# Fitting a minibinder to a YbgC/FadM family acyl-CoA thioesterase

A helix-borne tyrosine, lying near the edge of a β-sheet, was the landmark of the binding site on the target, a YbgC/FadM family acyl-CoA thioesterase. The starting design, a 75-residue minibinder, gathered nonpolar side chains around this ring and laid a strand along the sheet. Every structure and outcome described here was computed, and none was confirmed by experiment.

Target sequence: MSEACDFFLPVRVYIEDTDAGGIVFYANYLKFMERARTERIRSLGFPRLETLNPDVLFVVHSLSVRYHGPARLDDLLHVTADMTGLGRTWMDFEQTVLRPEDGAVLTRGQVRVACIDRERQRPVAMPATLRAALQPIIKEPVA

Starting binder sequence: EEEEEEEEEVYRQNITYEGNEVDVVVRFDPESFDVEIVSISAPGISGSDLVEVLKKADEQAGTDFNEIFSRRFVR

Computed backbone of the complex, before any changes:
Amino acid sequence: MSEACDFFLPVRVYIEDTDAGGIVFYANYLKFMERARTERIRSLGFPRLETLNPDVLFVVHSLSVRYHGPARLDDLLHVTADMTGLGRTWMDFEQTVLRPEDGAVLTRGQVRVACIDRERQRPVAMPATLRAALQPIIKEPVA
Amino acid sequence: EEEEEEEEEVYRQNITYEGNEVDVVVRFDPESFDVEIVSISAPGISGSDLVEVLKKADEQAGTDFNEIFSRRFVR
């Protein structure tokens, strides 16, 4: 039976997120996207990655972001975290920041997250239970 | 009289953050004020550090991308 909802994180824009003109600081979208990735993984049953394997870190290897419109003070945003690729030591996300009130797509980004050994800071296999949970949710990238 | 050419500007910075080299590429279109983070790449950056990475790249380049981004949406 299919789950009808795609994952998203609701984010309310507060004044601390904005510049003097009342729009979200362009770099702060990266914070919203990071929270969404964290909550996506939590929703799969991994509420505390540090307790899954304390020797492993999940870090950003690379990202890109295209901006289409501004989020403003008091906007409610939906931030997605769709997995588009999965390797032994990395996972790829495609993320969109939407404003449901008017259906606007404000930001679209691509992020590669790497799994690294905490001590050596080198790529390492992610925990097998996590990888198994991620495999079924992989989506095709948007063209 | 000269015709003014419209060109996208690409800012490329290599910065050091917590012992790692981080490559930052930002593109901006001076007519439309579109801003794109073309890439941020490194062996590994904490997601919580990405804002500071961008601030350092902006400072090193002598740019203010948030100001440019904001102009697109004036009013």

## 1. Isoleucine 37 to phenylalanine

Changing isoleucine 37 to phenylalanine gave a variant predicted to outperform the starting design. On the binder's third strand, the isoleucine had touched target Tyr26, Leu30, Val65 and Tyr67, pairing its backbone with Val65. In a shifted pose, the phenylalanine lay against target Val60 and Leu63 and paired with Leu63.

Binder Glu36 lost its salt bridge to target Arg66, but binder Phe33 gained contact with target Tyr26 and Tyr67, including a backbone hydrogen bond to the latter. The benefit may therefore have come from realigning the whole strand. The replacement was carried forward.

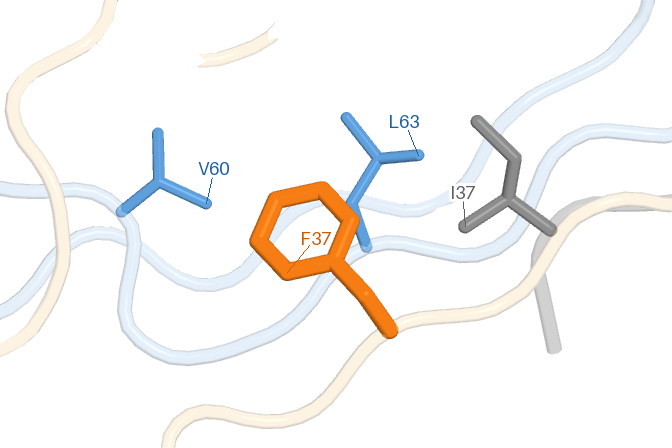
Isoleucine 37 (gray) to phenylalanine (orange), with target Val60 and Leu63 (blue) and the old binder overlaid on the new pose. Dashes in these pictures mark polar contacts in a single prediction; the text goes by what most predictions agree on, which may be fewer bonds.

## 2. Valine 35 to leucine

Valine 35 to leucine was modelled as strongly affinity-lowering relative to the best design so far. This strand valine had nestled against target Tyr26 and Tyr67. Leucine kept Tyr67 and the backbone bond to target Val65 but lost Tyr26, suggesting that the compact, β-branched valine fitted the rings better. Valine stayed.

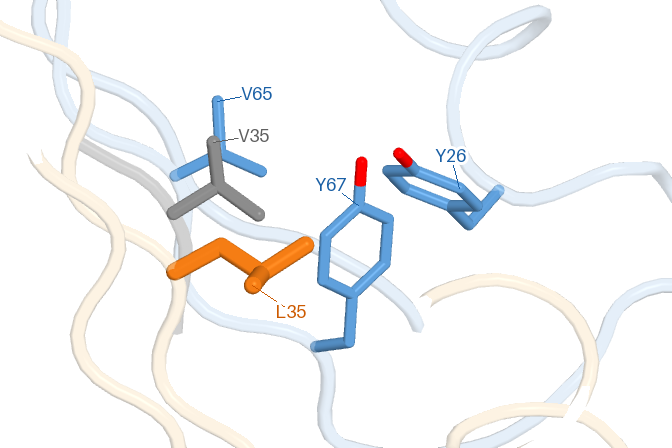
Valine 35 to leucine, with target Tyr26, Val65 and Tyr67.

## 3. Isoleucine 45 to leucine

With isoleucine 45 changed to leucine, the variant was expected to bind worse than the best design so far and was dropped. Both loop residues made a backbone hydrogen bond to target Val60, and binder Gly47 even gained one to target Glu34. The contacts did not explain the decline.

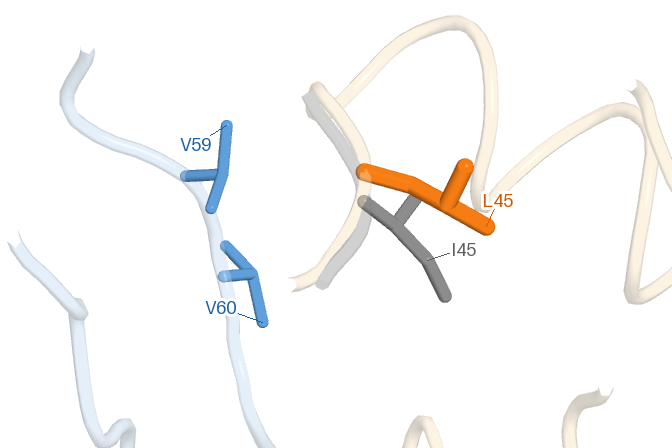
Isoleucine 45 to leucine, with target Val59 and Val60.

## 4. Aspartate 34 to proline and valine 38 to phenylalanine

Aspartate 34 to proline, together with valine 38 to phenylalanine, was predicted to reduce affinity greatly. The aspartate had formed a salt bridge with target Arg66, and the valine had rested on target Ser62. Their successors only grazed the target, the pose moved, and binder Phe33 and Val35 left target Tyr26. Proline lacks both the charge and a backbone NH and may have distorted the strand, although neither replacement was tested alone. Both were discarded.

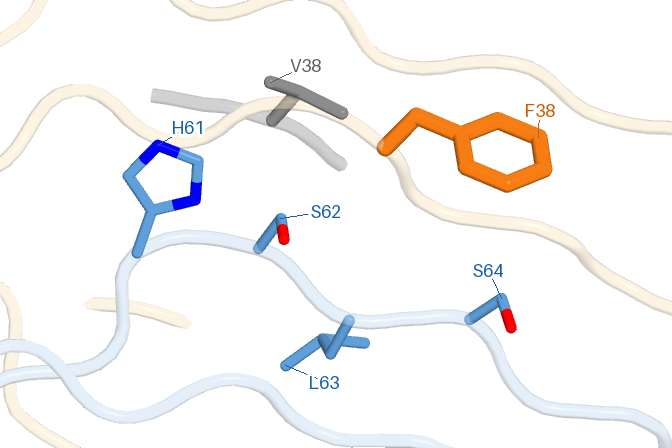
Valine 38 to phenylalanine, with target His61, Ser62, Leu63 and Ser64.

## 5. Glycine 47 to methionine and phenylalanine 69 to isoleucine

For glycine 47 to methionine with phenylalanine 69 to isoleucine, the computed verdict was a large loss. On the first helix, methionine reached target Leu30, Lys31, Glu34 and Val60, where glycine had made little contact. On the second, isoleucine retained target Tyr26 and Tyr67 but gave up Ile23. The pose shifted and binder Phe33 lost its hold on both tyrosines, which perhaps outweighed the added packing. The pair was not kept.

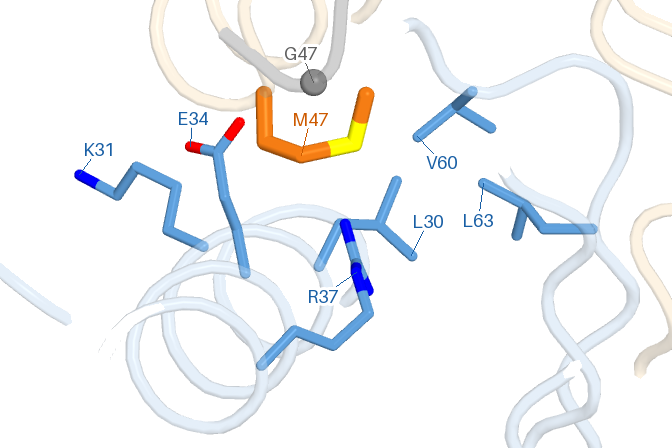
Glycine 47 to methionine, with target residues including Leu30, Lys31, Glu34 and Val60.

## 6. Phenylalanine 73 to glutamate

Phenylalanine 73 to glutamate was a large predicted loss for binding. From the second helix, the ring had covered target Tyr67, His68, Gly69 and Pro70. Glutamate found no lasting partner, and binder Phe33 left the target tyrosines as the pose changed. This patch apparently suited a broad nonpolar face better than a carboxylate, and phenylalanine remained.

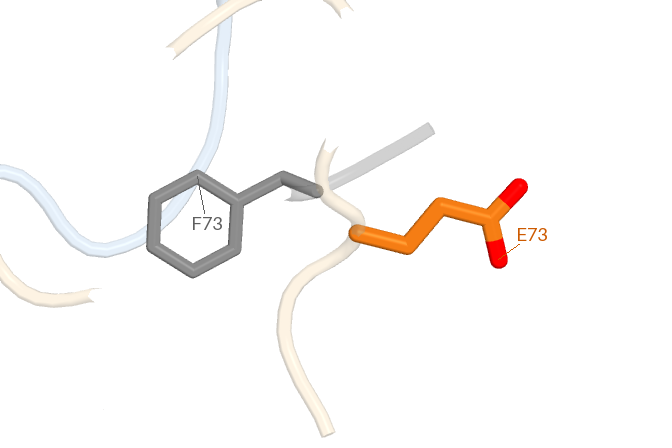
Phenylalanine 73 to glutamate, with the old binder overlaid on the new pose and no target residue near enough to draw.

## 7. Glycine 44 to glutamate and phenylalanine 65 to histidine

Glycine 44 to glutamate plus phenylalanine 65 to histidine was predicted to underperform the best design so far by a wide margin. Loop position 44 only brushed the target before and after, while helical position 65 still met target Tyr26 through a more polar ring. Contacts fell away at binder Phe33, Val35 and Phe37, suggesting a less well seated strand. Responsibility could not be divided, and both replacements were dropped.

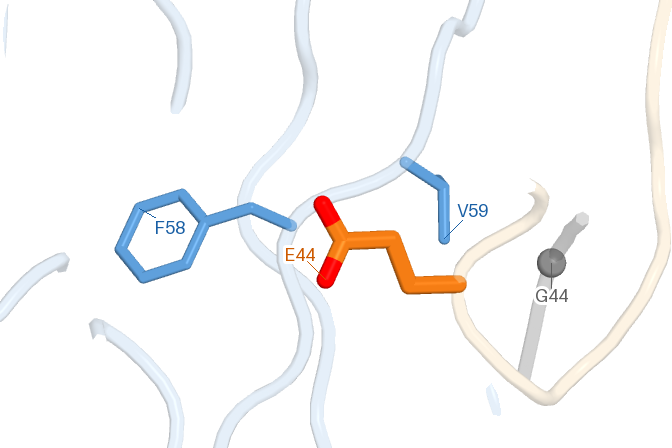
Glycine 44 to glutamate, with target Phe58 and Val59 and the old binder overlaid on the new pose.

## 8. Serine 39 to valine

Serine 39 to valine was modelled as affinity-lowering. Serine had paired its backbone with target His61, whereas valine paired with Leu63, leaving His61 to binder Ser41. The strand seemed to have slipped by two residues, at the cost of packing by binder Phe33 and Val35 on target Tyr26. Serine was retained.

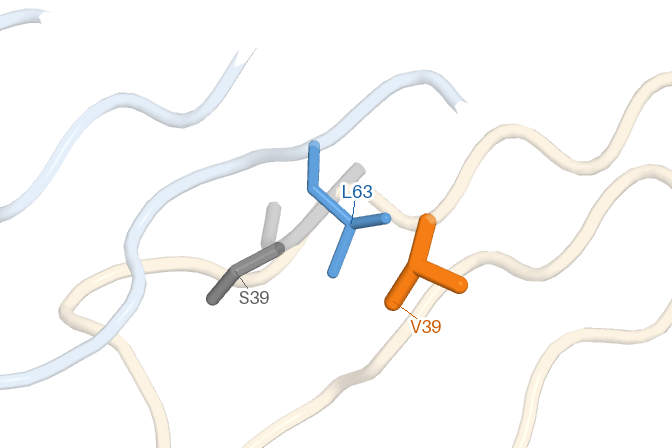
Serine 39 to valine, with target Leu63 and the old binder overlaid on the new pose.

## 9. Valine 51 to isoleucine

With valine 51 changed to isoleucine, the variant was expected to bind about as well as the best design so far. Either residue reached from the first helix to target Ala27 and Lys31, so the extra carbon appeared tolerated but unproductive. Valine stayed.

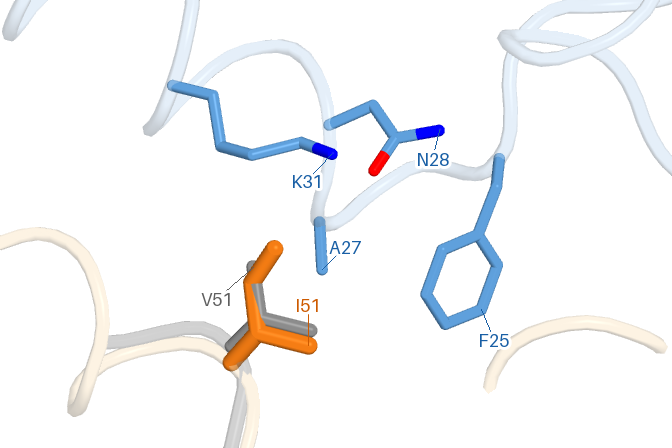
Valine 51 to isoleucine, with target Phe25, Ala27, Asn28 and Lys31.

## 10. Glycine 44 to lysine and leucine 50 to phenylalanine

Glycine 44 to lysine, combined with leucine 50 to phenylalanine, was predicted to reduce affinity sharply. Lysine scarcely reached target Val59, and phenylalanine met target Leu30 and Val60 just as leucine had. However, binder Leu54 lost Leu30 and binder Phe37 lost Val60. The larger ring may have crowded its neighbours, or the loop may have needed glycine. Neither replacement was adopted.

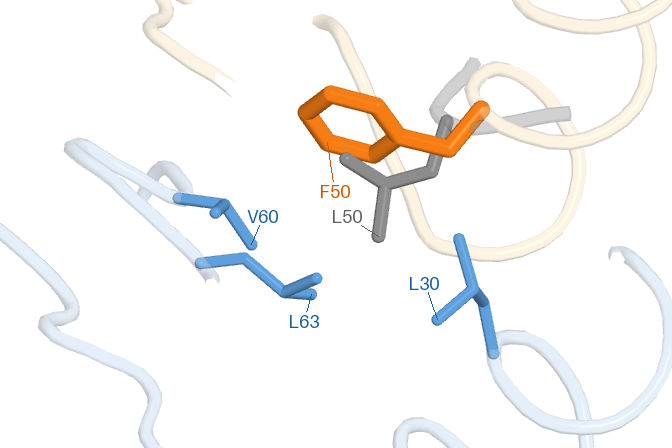
Leucine 50 to phenylalanine, with target Leu30, Val60 and Leu63.

## 11. Isoleucine 40 to threonine and aspartate 58 to glutamate

For isoleucine 40 to threonine with aspartate 58 to glutamate, the computed verdict was a gain. Loop position 40 had no stable target contact in either form. On the first helix, glutamate made a hydrogen bond to target Tyr26 that the shorter aspartate had lacked. Binder Pro43 also settled against target Arg122 and Pro123, although binder Leu54 lost target Leu30.

Glutamate's longer reach offered a plausible explanation, but its contribution was not isolated. Both replacements joined Phe37 in the best design so far.

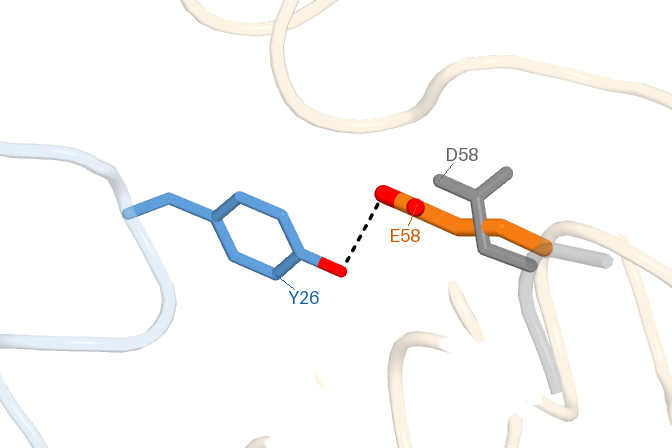
Aspartate 58 to glutamate, with target Tyr26.

## 12. Isoleucine 45 to arginine and phenylalanine 73 to methionine

Isoleucine 45 to arginine with phenylalanine 73 to methionine was a predicted loss for binding. Methionine covered the same target stretch as the ring had, Tyr67 to Pro70. Arginine touched target Leu57 but approached the like charge of target Arg118. The backbone bond to target Val60 passed to binder Gly44, and binder Pro43 left target Arg122 and Pro123. Repulsion and loop rearrangement were possible causes, though methionine could have contributed. Both were set aside.

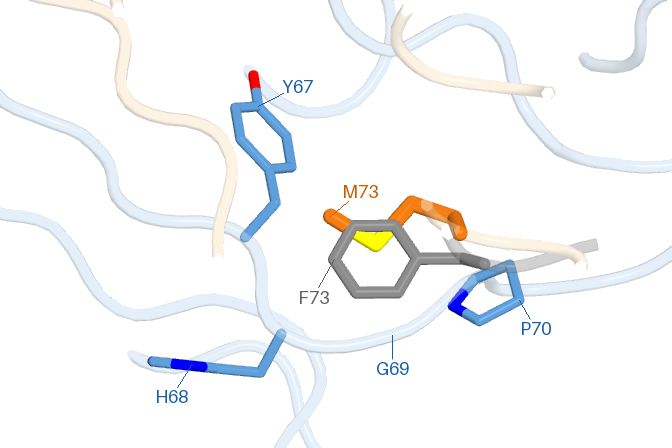
Phenylalanine 73 to methionine, with target Tyr67, His68, Gly69 and Pro70.

## 13. Isoleucine 45 to leucine

Isoleucine 45 to leucine, now tried alongside Thr40 and Glu58, was predicted to underperform the best design so far. The backbone bond to target Val60 again survived, and binder Gly47 again bonded to target Glu34, but binder Pro43 lost target Arg122 and Pro123. The repeated decline suggested that isoleucine's branching helped shape the loop, and it was kept.

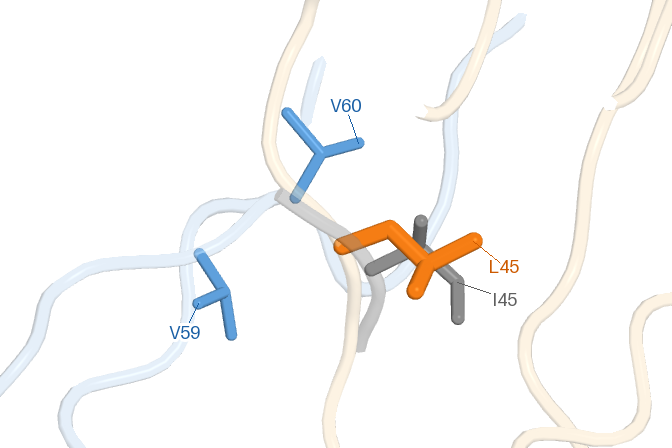
Isoleucine 45 to leucine, with target Val59 and Val60.

## 14. Phenylalanine 33 to leucine

Phenylalanine 33 to leucine was modelled as affinity-lowering. Leucine preserved this strand position's contacts with target Tyr26 and Tyr67, including the backbone bond, although binder Phe73 lost Tyr67. A flat ring probably filled this aromatic cluster more completely. Phenylalanine stayed.

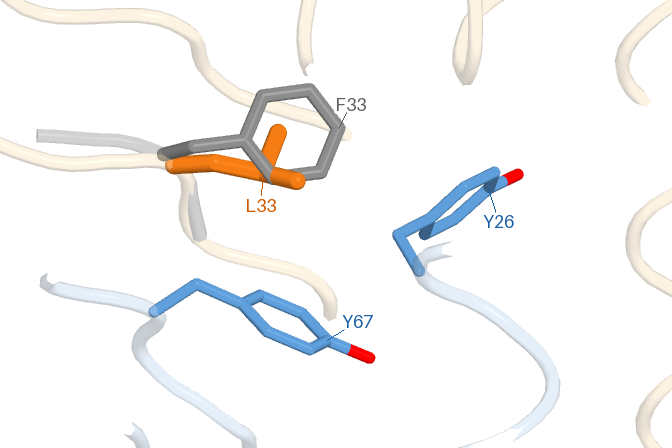
Phenylalanine 33 to leucine, with target Tyr26 and Tyr67.

## 15. Phenylalanine 65 to tryptophan and phenylalanine 73 to glutamate

Changing phenylalanine 65 to tryptophan and phenylalanine 73 to glutamate gave a variant expected to bind worse than the best design so far. Tryptophan still leaned on target Tyr26, but binder Glu58 lost its hydrogen bond to that residue. Glutamate at 73 retained only target Gly69. Uncovering this patch was a likely cost, as in variant 6, while tryptophan's own effect remained unknown. Neither was kept.

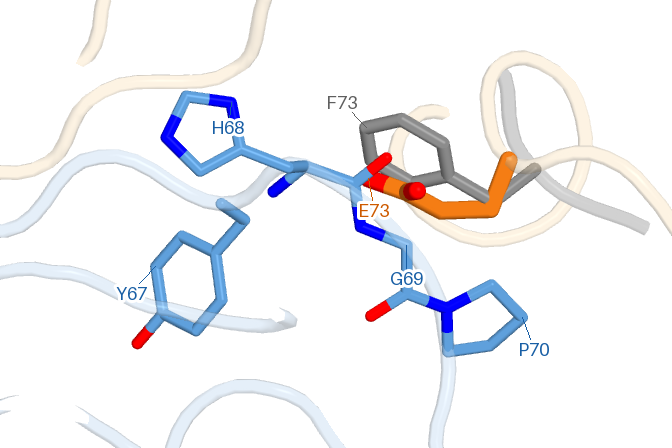
Phenylalanine 73 to glutamate, with target Tyr67, His68, Gly69 and Pro70.

## 16. Leucine 54 to aspartate

Leucine 54 to aspartate was predicted to reduce affinity severely and was rejected. On the first helix, leucine had lain against target Tyr26 and Ala27. With aspartate, the binder could not be placed reliably, so no new contacts could be read. The cost of burying a charge among nonpolar groups was a reasonable explanation.

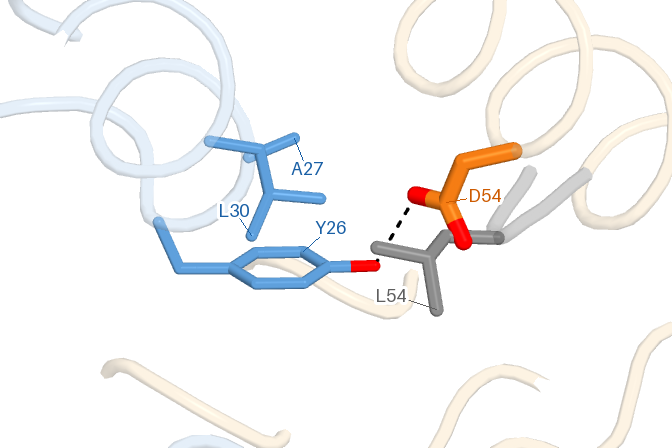
Leucine 54 to aspartate, with target Tyr26, Ala27 and Leu30.

## 17. Phenylalanine 33 to glutamine and proline 43 to leucine

For phenylalanine 33 to glutamine with proline 43 to leucine, the computed verdict was a large loss. Glutamine let go of target Tyr26 and Tyr67, and binder Val35 switched its backbone partner from target Val65 to Tyr67. Proline had fitted against target Ile116, Gln121, Arg122 and Pro123, a region that leucine merely skimmed. Either the strand or the loop disturbance could have mattered, and both replacements were discarded.

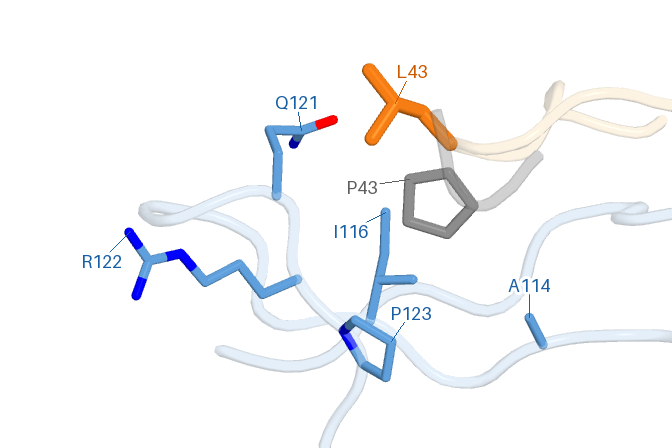
Proline 43 to leucine, with target Ala114, Ile116, Gln121, Arg122 and Pro123.

## 18. Glycine 44 to glutamine

Glycine 44 to glutamine was a large predicted loss for binding. Neither residue made much contact, but neighbouring binder Pro43 came away from target Ile116, Arg122 and Pro123. Glycine permits backbone angles that other residues disfavor and may have let the loop seat the proline. A need for glycine here would also fit variants 7 and 10. It was retained.

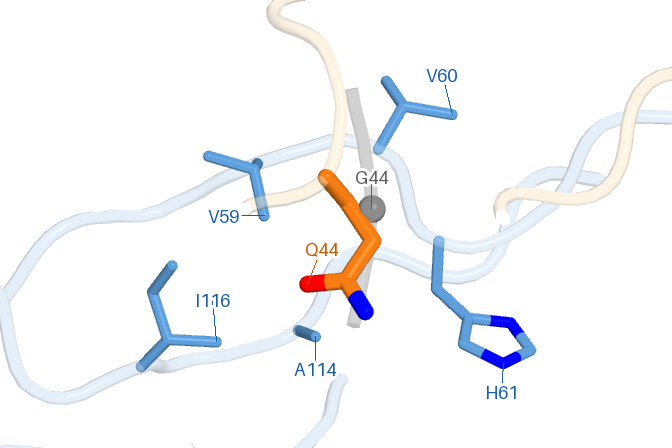
Glycine 44 to glutamine, with target Val59, Val60, His61, Ala114 and Ile116.

## The final design and what this target wants

The best design overall was variant 11, which carried isoleucine 37 to phenylalanine, isoleucine 40 to threonine and aspartate 58 to glutamate. It was predicted to bind far better than the starting design, with a confidently modelled interface.

Final binder sequence: EEEEEEEEEVYRQNITYEGNEVDVVVRFDPESFDVEFVSTSAPGISGSDLVEVLKKAEEQAGTDFNEIFSRRFVR

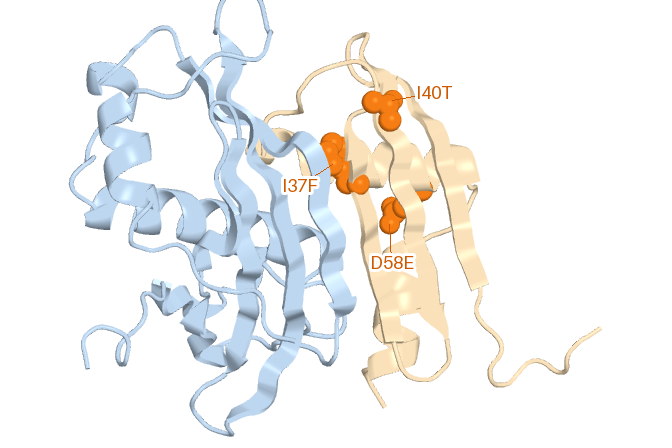
The final complex, with the target pale blue, the binder pale orange and the side chains that differ from the start as orange spheres.

The predictions favored a binder strand paired along the target's sheet, with Phe33, Val35, Phe37 and Ser39 bonding through their backbones to target Tyr67, Val65, Leu63 and His61, respectively. They preferred aromatic rings at 33 and 37, compact valine at 35 and serine at 39, while binder Asp34 supplied a salt bridge to target Arg66.

Around target Tyr26, the favored design placed nonpolar Leu54, Phe65 and Phe69, with hydrogen bonds from Glu58 and Asn66, although of these only position 54 was varied alone. The predictions also favored a broad nonpolar side chain at binder position 73 and a loop retaining Pro43, Gly44 and Ile45. Position 51 accepted either valine or isoleucine.

They argued against a carboxylate at binder position 54 or 73, long polar side chains at 44, and even the conservative choice of leucine at 33, 35 or 45. New contacts elsewhere did not rescue any variant in which binder Phe33 or Val35 drew away from target Tyr26.